Exploring side chains in a minibinder for a nitroreductase domain protein

The target is a nitroreductase domain-containing protein from Flavobacteriaceae: MKEILRLSPSSINSQPWKFTFVSDEATKQKLSEVSWLNTSKVLDSDTIIVFSQIDDISSFEQQIEAELPEGAVNYFKEFIKPQSEAAIKAWFGKQVYLSLGVLLSACAEMGIDATPMEGIEPDNYDKILGLENYKTLAAVAIGYRAEDDKNQPSINPKSRRDFEKVIKTV

The starting design is an 86-residue minibinder: MSWLAWLVLAEYDGDPKKLRKEARKLYRDYGKYFPKKERKELKRLANSDDPEDVIRALKALRRKGAKKDPKKRKIVKGGDVSDNWV

Predicted structure:
Amino acid sequence: MKEILRLSPSSINSQPWKFTFVSDEATKQKLSEVSWLNTSKVLDSDTIIVFSQIDDISSFEQQIEAELPEGAVNYFKEFIKPQSEAAIKAWFGKQVYLSLGVLLSACAEMGIDATPMEGIEPDNYDKILGLENYKTLAAVAIGYRAEDDKNQPSINPKSRRDFEKVIKTV
Amino acid sequence: MSWLAWLVLAEYDGDPKKLRKEARKLYRDYGKYFPKKERKELKRLANSDDPEDVIRALKALRRKGAKKDPKKRKIVKGGDVSDNWV
């Protein structure tokens, strides 16, 4: 899972992310207390993966200047950097959520159950984990579903909008 | 090899031997819980030179292990197969 996340694609290979792996029981207990309705998922998980974006644009610019090709850095400076702070940080969040989709797909391929969680307290996650210049967006509980878990397709079929309402072919 | 198979292999340092080692470990632990015909196929897949075959064996063996090993941690899932996560 660590290499799967590290190798996830991002716009201009920007990588505006940090992934924190939490298996320590004492730390999971602290996180569970700030996870709202997800408390039991945190406690019952084998591992929690915390998905965070960079929260300091200057730090991000320093990172890409050190690590990315000149063309990518120039693209950021010309097309992204002139936008508002909120728009730039929203663009970071898009890259982080792309990696979340990659993780879920890879877990399914490997036969590992994973549950995303947005119902958490991000500031308290950041404090507990000692994250500076980052903002937590979501977390994933890693483990195996209970045999009687009603959230599997054989018991509870997927519900989706009508195909024609969401798919357009040109 | 599919992009997802490549990513799974990358988790094993890009080394097919490490991937097969994990599949063989799970086969030793959980292969006995499959019918004889399926057990033979899983052994073949777990030892294959094709990473996609080995990943298929891993998936089947992990699912069986989760059902048969009560000590494994369990979560109420909503993730990749459910509409109910928040």

All structures and binding effects here come from computation rather than measurement.

What does R56->K/K67->A do in the binder's fourth helix, where R56 has no stable contact and K67 only grazes target E147? Predicted affinity rises, and this variant becomes the working design. A67 rests against target Y144, while K56 stays out of contact. A compact, helix-friendly alanine may suit the space beside that ring, though neither swap is tested alone.

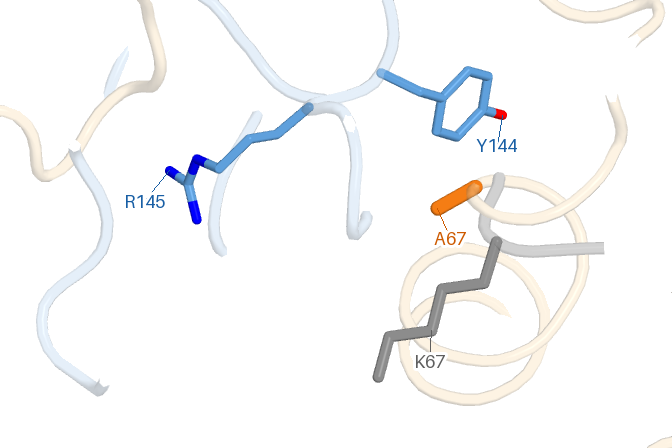
K67->A near target Y144 and R145, with the old side chain gray, the new one orange and target residues blue. Here and below, any dashes link polar atoms that lie close in one sampled model; a bond that most other predictions lack is treated as absent in the text.

How does A10->G/R62->M fare? Binder A10 brushes target E3 and L7, while binder R62 hydrogen-bonds to the backbone of target M110 and lies against G111, I112 and Y144. The result is a large predicted loss, so the working design stands. No reliable bound structure emerges. Methionine cannot donate arginine's hydrogen bond and glycine tends to loosen helices, so either could be responsible.

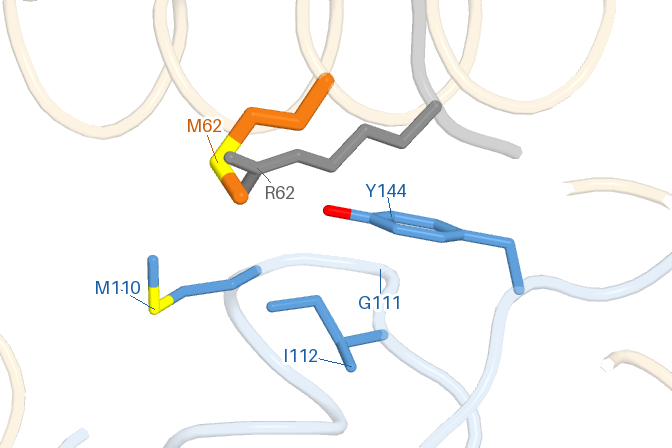
R62->M beside target M110, G111, I112 and Y144.

What follows from E11->D/K68->P, given that binder E11 hydrogen-bonds to the target backbone from M1 to I4 and binder K68 skims target E147? Predicted binding is greatly reduced, and both swaps are dropped. The binder's placement becomes uncertain. Aspartate keeps the charge on a shorter arm, which may fit less comfortably, and proline may distort the fourth helix.

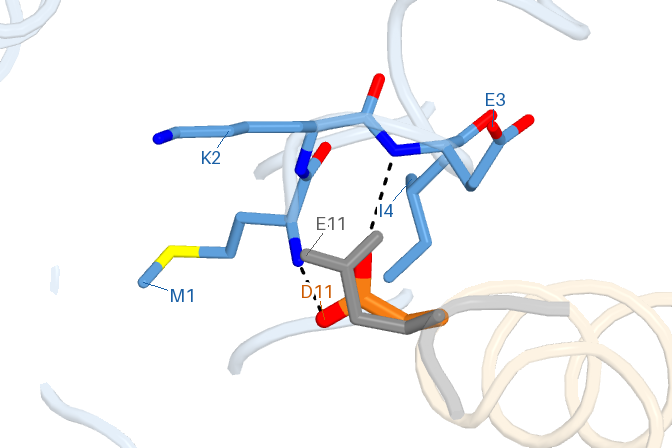
E11->D beside target M1, K2, E3 and I4.

And D13->G/G31->S/E52->D/D80->E? The first three positions make no lasting contact, while D80, in the binder's tail, sits near the like charge of target D113. Predicted affinity falls, and the variant is set aside. E80 only brushes target D113 and R145, and binder A67 leaves target Y144. These small shifts explain little, and the other swaps might act through the binder's own fold.

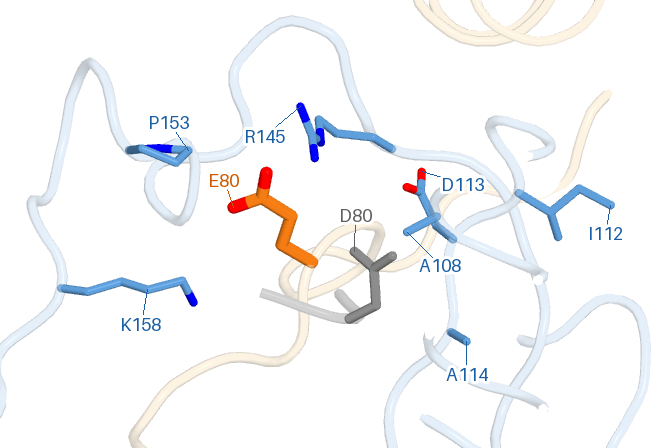
D80->E with target D113, R145 and K158 among its surroundings.

Where does W3->R/R62->E lead? W3, in the binder's first helix, leans on target V102, and binder R62 holds the backbone of target M110 while touching G111, I112 and Y144. Predicted affinity falls steeply, and neither swap is kept. With no dependable complex to inspect, the likely causes are a charge placed beside hydrophobic valine and an acid that cannot donate a hydrogen bond to a backbone carbonyl.

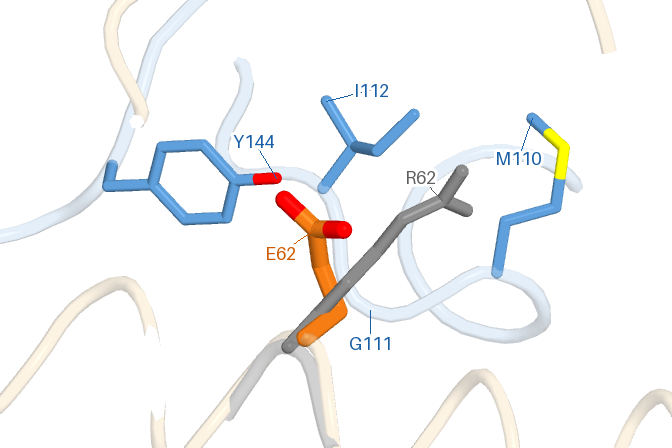
R62->E near target M110, G111, I112 and Y144.

What about G78->D/D80->E in the tail, where G78 lightly touches target T115 and N151 and D80 neighbors target D113? Predicted binding is improved, and both swaps enter the working design. D78 meets target K41 and hydrogen-bonds to N151. E80, though still near D113, forms a salt bridge with target R145, lies along D149, N151 and Q152, and bonds through its backbone to D149 and N151. The same glutamate was part of an earlier predicted loss, so it may need D78 to position the tail, or its earlier companions may have masked a benefit.

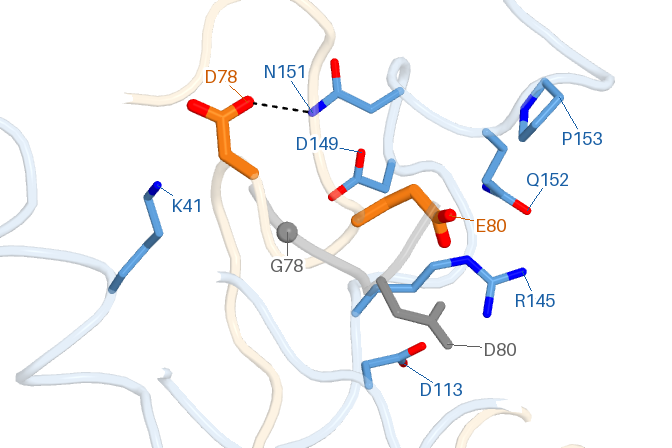
G78->D/D80->E among target K41, D113, R145, D149 and N151.

How does the design respond to A66->F/G79->Y/S82->K/W85->L? Binder A66 touches target Y144, and in the tail G79 bonds through its backbone to target D149, S82 meets N151, and W85 covers P116, M117 and E118. A large predicted loss leaves the working design as it is. No clear binding arrangement remains. Rings at two small positions could crowd the interface, and leucine offers less surface than tryptophan, but these effects cannot be separated.

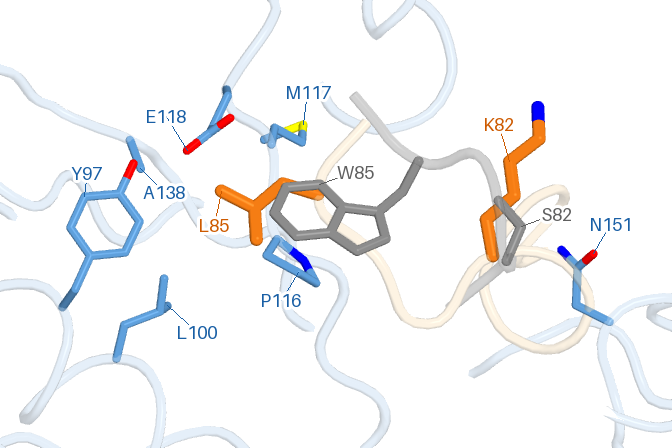
S82->K/W85->L near target P116, M117, E118 and N151.

What comes of R73->K/I75->N? Binder R73 pairs with target E25 and bonds to the backbone of L43 and D44. Binder I75 nestles among target K41, D44, S45, A141 and G143, pairing its backbone with Y144 and A146. Predicted binding is sharply reduced, and the variant is discarded. K73 keeps the salt bridge, whereas N75 contacts only D44 and loses the backbone pairing. That points to position 75, where a hydrophobic side chain probably seats the tail, although the swap is not isolated.

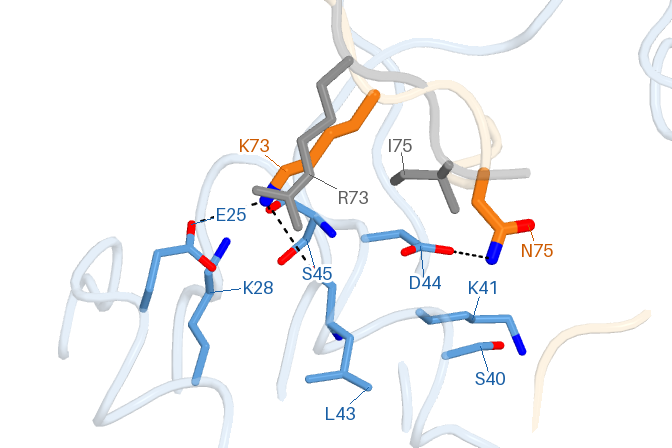
R73->K/I75->N near target E25, K28, L43, D44 and S45.

Which way does E11->W/I55->H/K59->H/D78->A move things? Binder E11 bonds to the target's amino-terminal backbone, I55 and K59 rest on target E109 and M110 respectively, and D78 engages target K41 and N151. Predicted affinity falls a long way, so nothing carries forward. The complex is too uncertain to show new contacts. Tryptophan and alanine cannot accept hydrogen bonds as the acids do, which plausibly contributes.

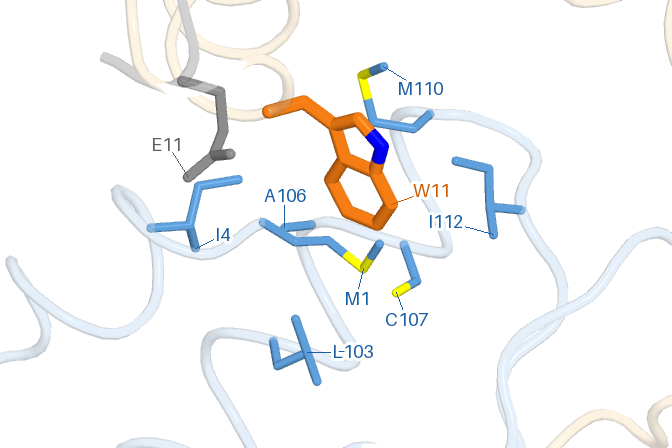
E11->W with target M1, I4, A106 and M110 nearby.

What happens with E11->A/I75->L, when binder E11 grips the backbone of target M1 to I4 and binder I75 fills the niche by target D44, S45 and G143? The predicted loss is large, and the working design stays. The binder finds no convincing placement. Alanine removes the hydrogen-bonding carboxylate, and leucine branches differently from isoleucine, so lost bonds, altered shape or both may matter.

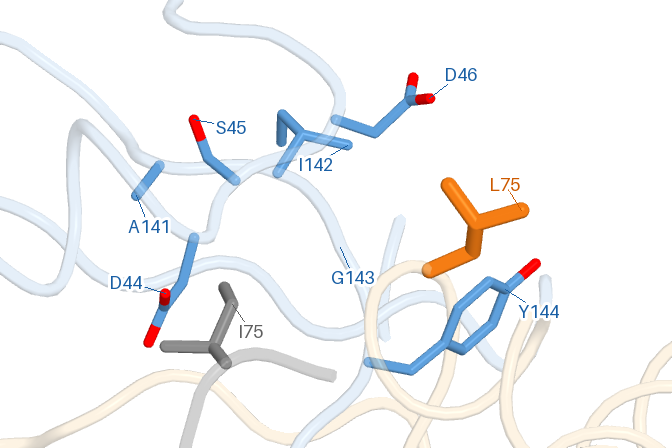
I75->L near target D44, S45, A141, G143 and Y144.

How about W3->Y/G31->S/P35->S/A60->I? Of these binder residues only W3 makes steady contact, against target P9 and V102. This brings a predicted gain, and the variant becomes the working design. Y3 hydrogen-bonds to the backbone of target L7, while the other new residues remain off the interface. Binder R62, A67 and K68 pick up target G111, Y144 and E147 respectively, though some packing elsewhere is lost. Tyrosine may help by adding a hydroxyl while staying aromatic, but indirect help from the other swaps is possible.

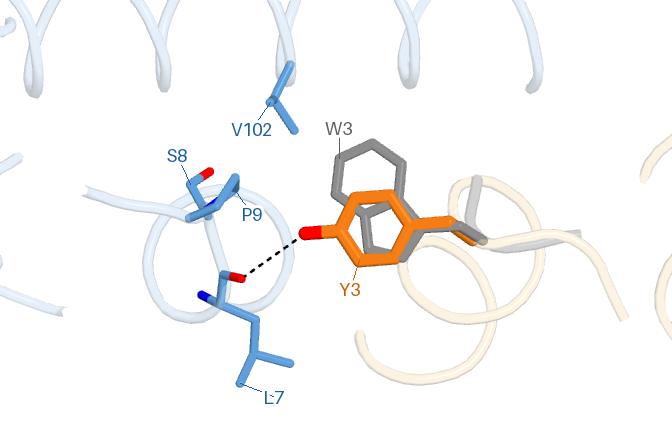
W3->Y beside target L7, S8, P9 and V102.

What is the effect of R62->Q/A66->L/K74->R/E80->Q? Binder R62, A66 and K74 all touch target Y144, R62 also bonds to target M110, and E80 pairs with target R145. Predicted affinity falls heavily, and the swaps are rejected. Q62 bonds to Y144 instead of M110, and L66 stays on Y144. R74 reaches target E25, while Q80 moves to target L104 and I112 to A114 without a salt bridge. The tail appears to slip into another alignment, perhaps because charged anchors are gone.

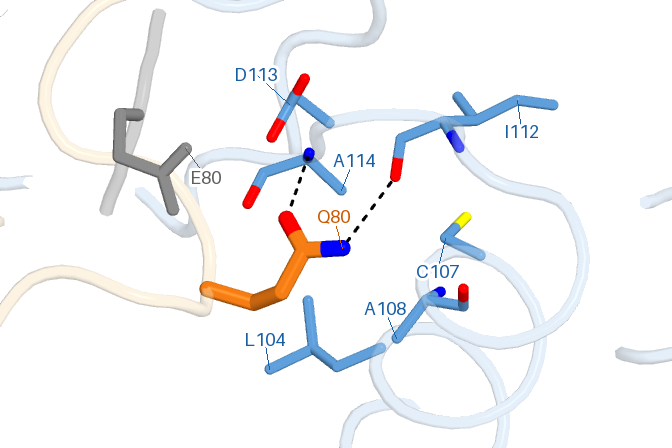
E80->Q near target L104, I112, D113 and A114.

What does R62->Y/V86->T bring, with binder R62 bonded to the backbone of target M110 and the binder's last residue, V86, bonded through its backbone to target N38? Predicted binding is much reduced, so the working design holds. No trustworthy structure results. Threonine could in principle keep a backbone bond, so suspicion rests more on the rigid tyrosine, which lacks arginine's charge and flexible reach.

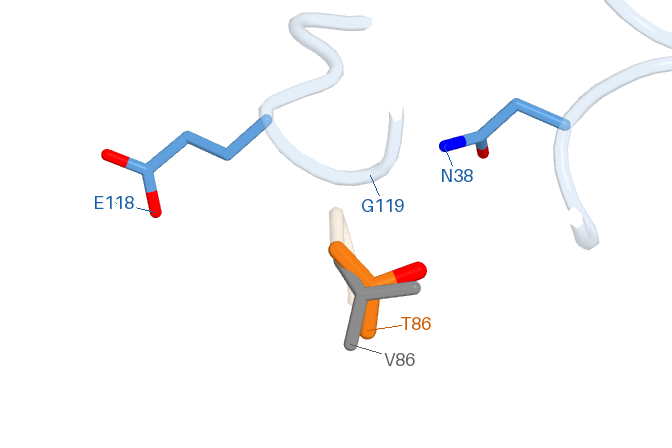
V86->T beside target N38, E118 and G119.

And R62->L/K74->R, where binder R62 spans target M110 to I112 and, like binder K74, touches target Y144? There is a large predicted loss, and the pair is left behind. The new contacts cannot be read with confidence. Leucine has no side-chain hydrogen bond to offer, consistent with a preference for arginine at 62, although R74 also appeared in the variant with the shifted tail and may share the blame.

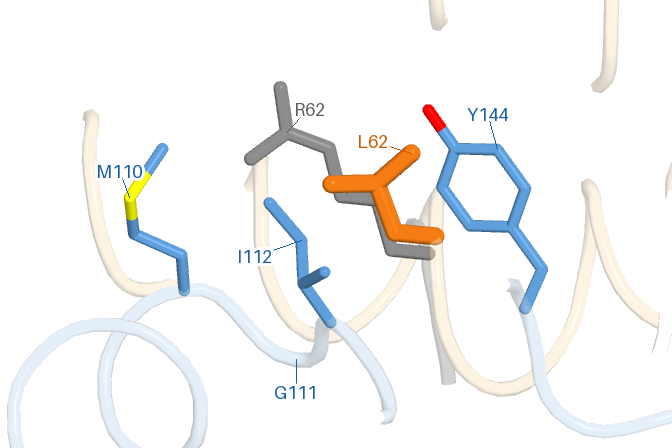
R62->L beside target M110, G111, I112 and Y144.

How does E11->D/K59->A/K77->I/E80->I turn out? Binder E11 bonds to the backbone of target M1 to E3, K59 touches target G111, K77 grazes target K41, D44 and D149, and E80 pairs with target R145. Predicted affinity falls sharply, and the working design is retained. D11 keeps the backbone bonds, so aspartate can reach this site, while A59 makes only faint contact. I77 now lies on target D113, R145 and D149, and I80 relocates to target L104 and A108. A rearranged tail lacking the R145 salt bridge is a plausible cause.

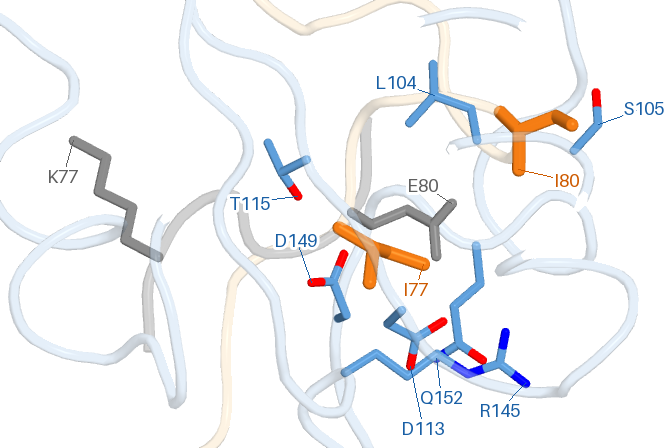
K77->I/E80->I near target L104, D113, R145 and D149.

What results from L7->F/R63->I/I75->V/D78->S? Binder L7 sits against target I4 and L7, R63 forms a salt bridge with target D113, I75 tucks beside target S45 and G143, and D78 bonds to target K41, D149 and N151. Predicted binding is severely reduced, and none of the swaps is adopted. The bound arrangement is unresolved. Crowding at 7, lost charges at 63 and 78, and looser packing at 75 are all candidates.

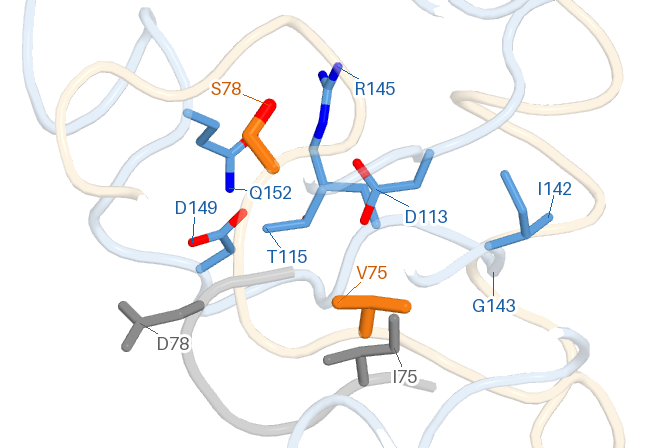
I75->V/D78->S near target I142, G143, R145 and D149.

The best design overall carries W3->Y/G31->S/P35->S/R56->K/A60->I/K67->A/G78->D/D80->E, with a confidently modelled interface and a large predicted gain over the start: MSYLAWLVLAEYDGDPKKLRKEARKLYRDYSKYFSKKERKELKRLANSDDPEDVIKALKILRRKGAAKDPKKRKIVKDGEVSDNWV

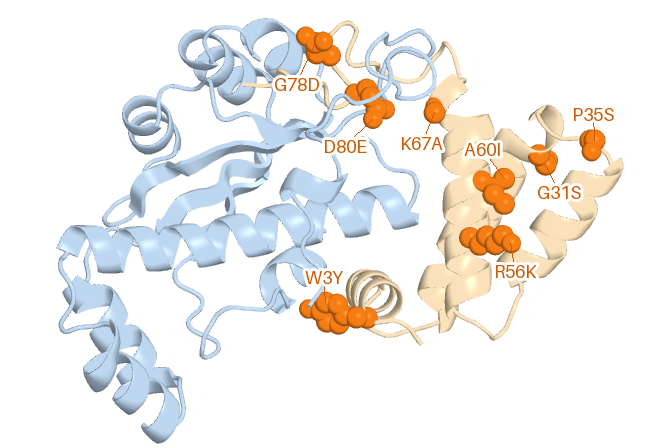
The whole final complex, with the target pale blue, the binder pale orange and side chains that differ from the start as orange spheres.

Against this target, the predictions favor two contacting helices and an extended tail. The binder's first helix offers hydrophobic L4, W6, L7 and V8, a tyrosine at 3 that bonds to the backbone of target L7, and a glutamate at 11 for the target's amino-terminal backbone. On the fourth helix, they favor arginine at 62 for the backbone of target M110, arginine at 63 for target D113, and small alanines at 66 and 67 against target Y144.

In the tail, the favored pattern is a positive residue at 73 for target E25, isoleucine at 75 with its backbone paired to the target's, acids at 78 and 80 for target N151 and R145, an acid at 83 for target R160, and tryptophan at 85 over target P116 to E118. Because swaps came in groups, these individual preferences are inferences. Still, every variant replacing binder E11, R62 or I75 shows a large predicted loss, so the predictions argue against changing them, and also against removing the acids at 78 and 80.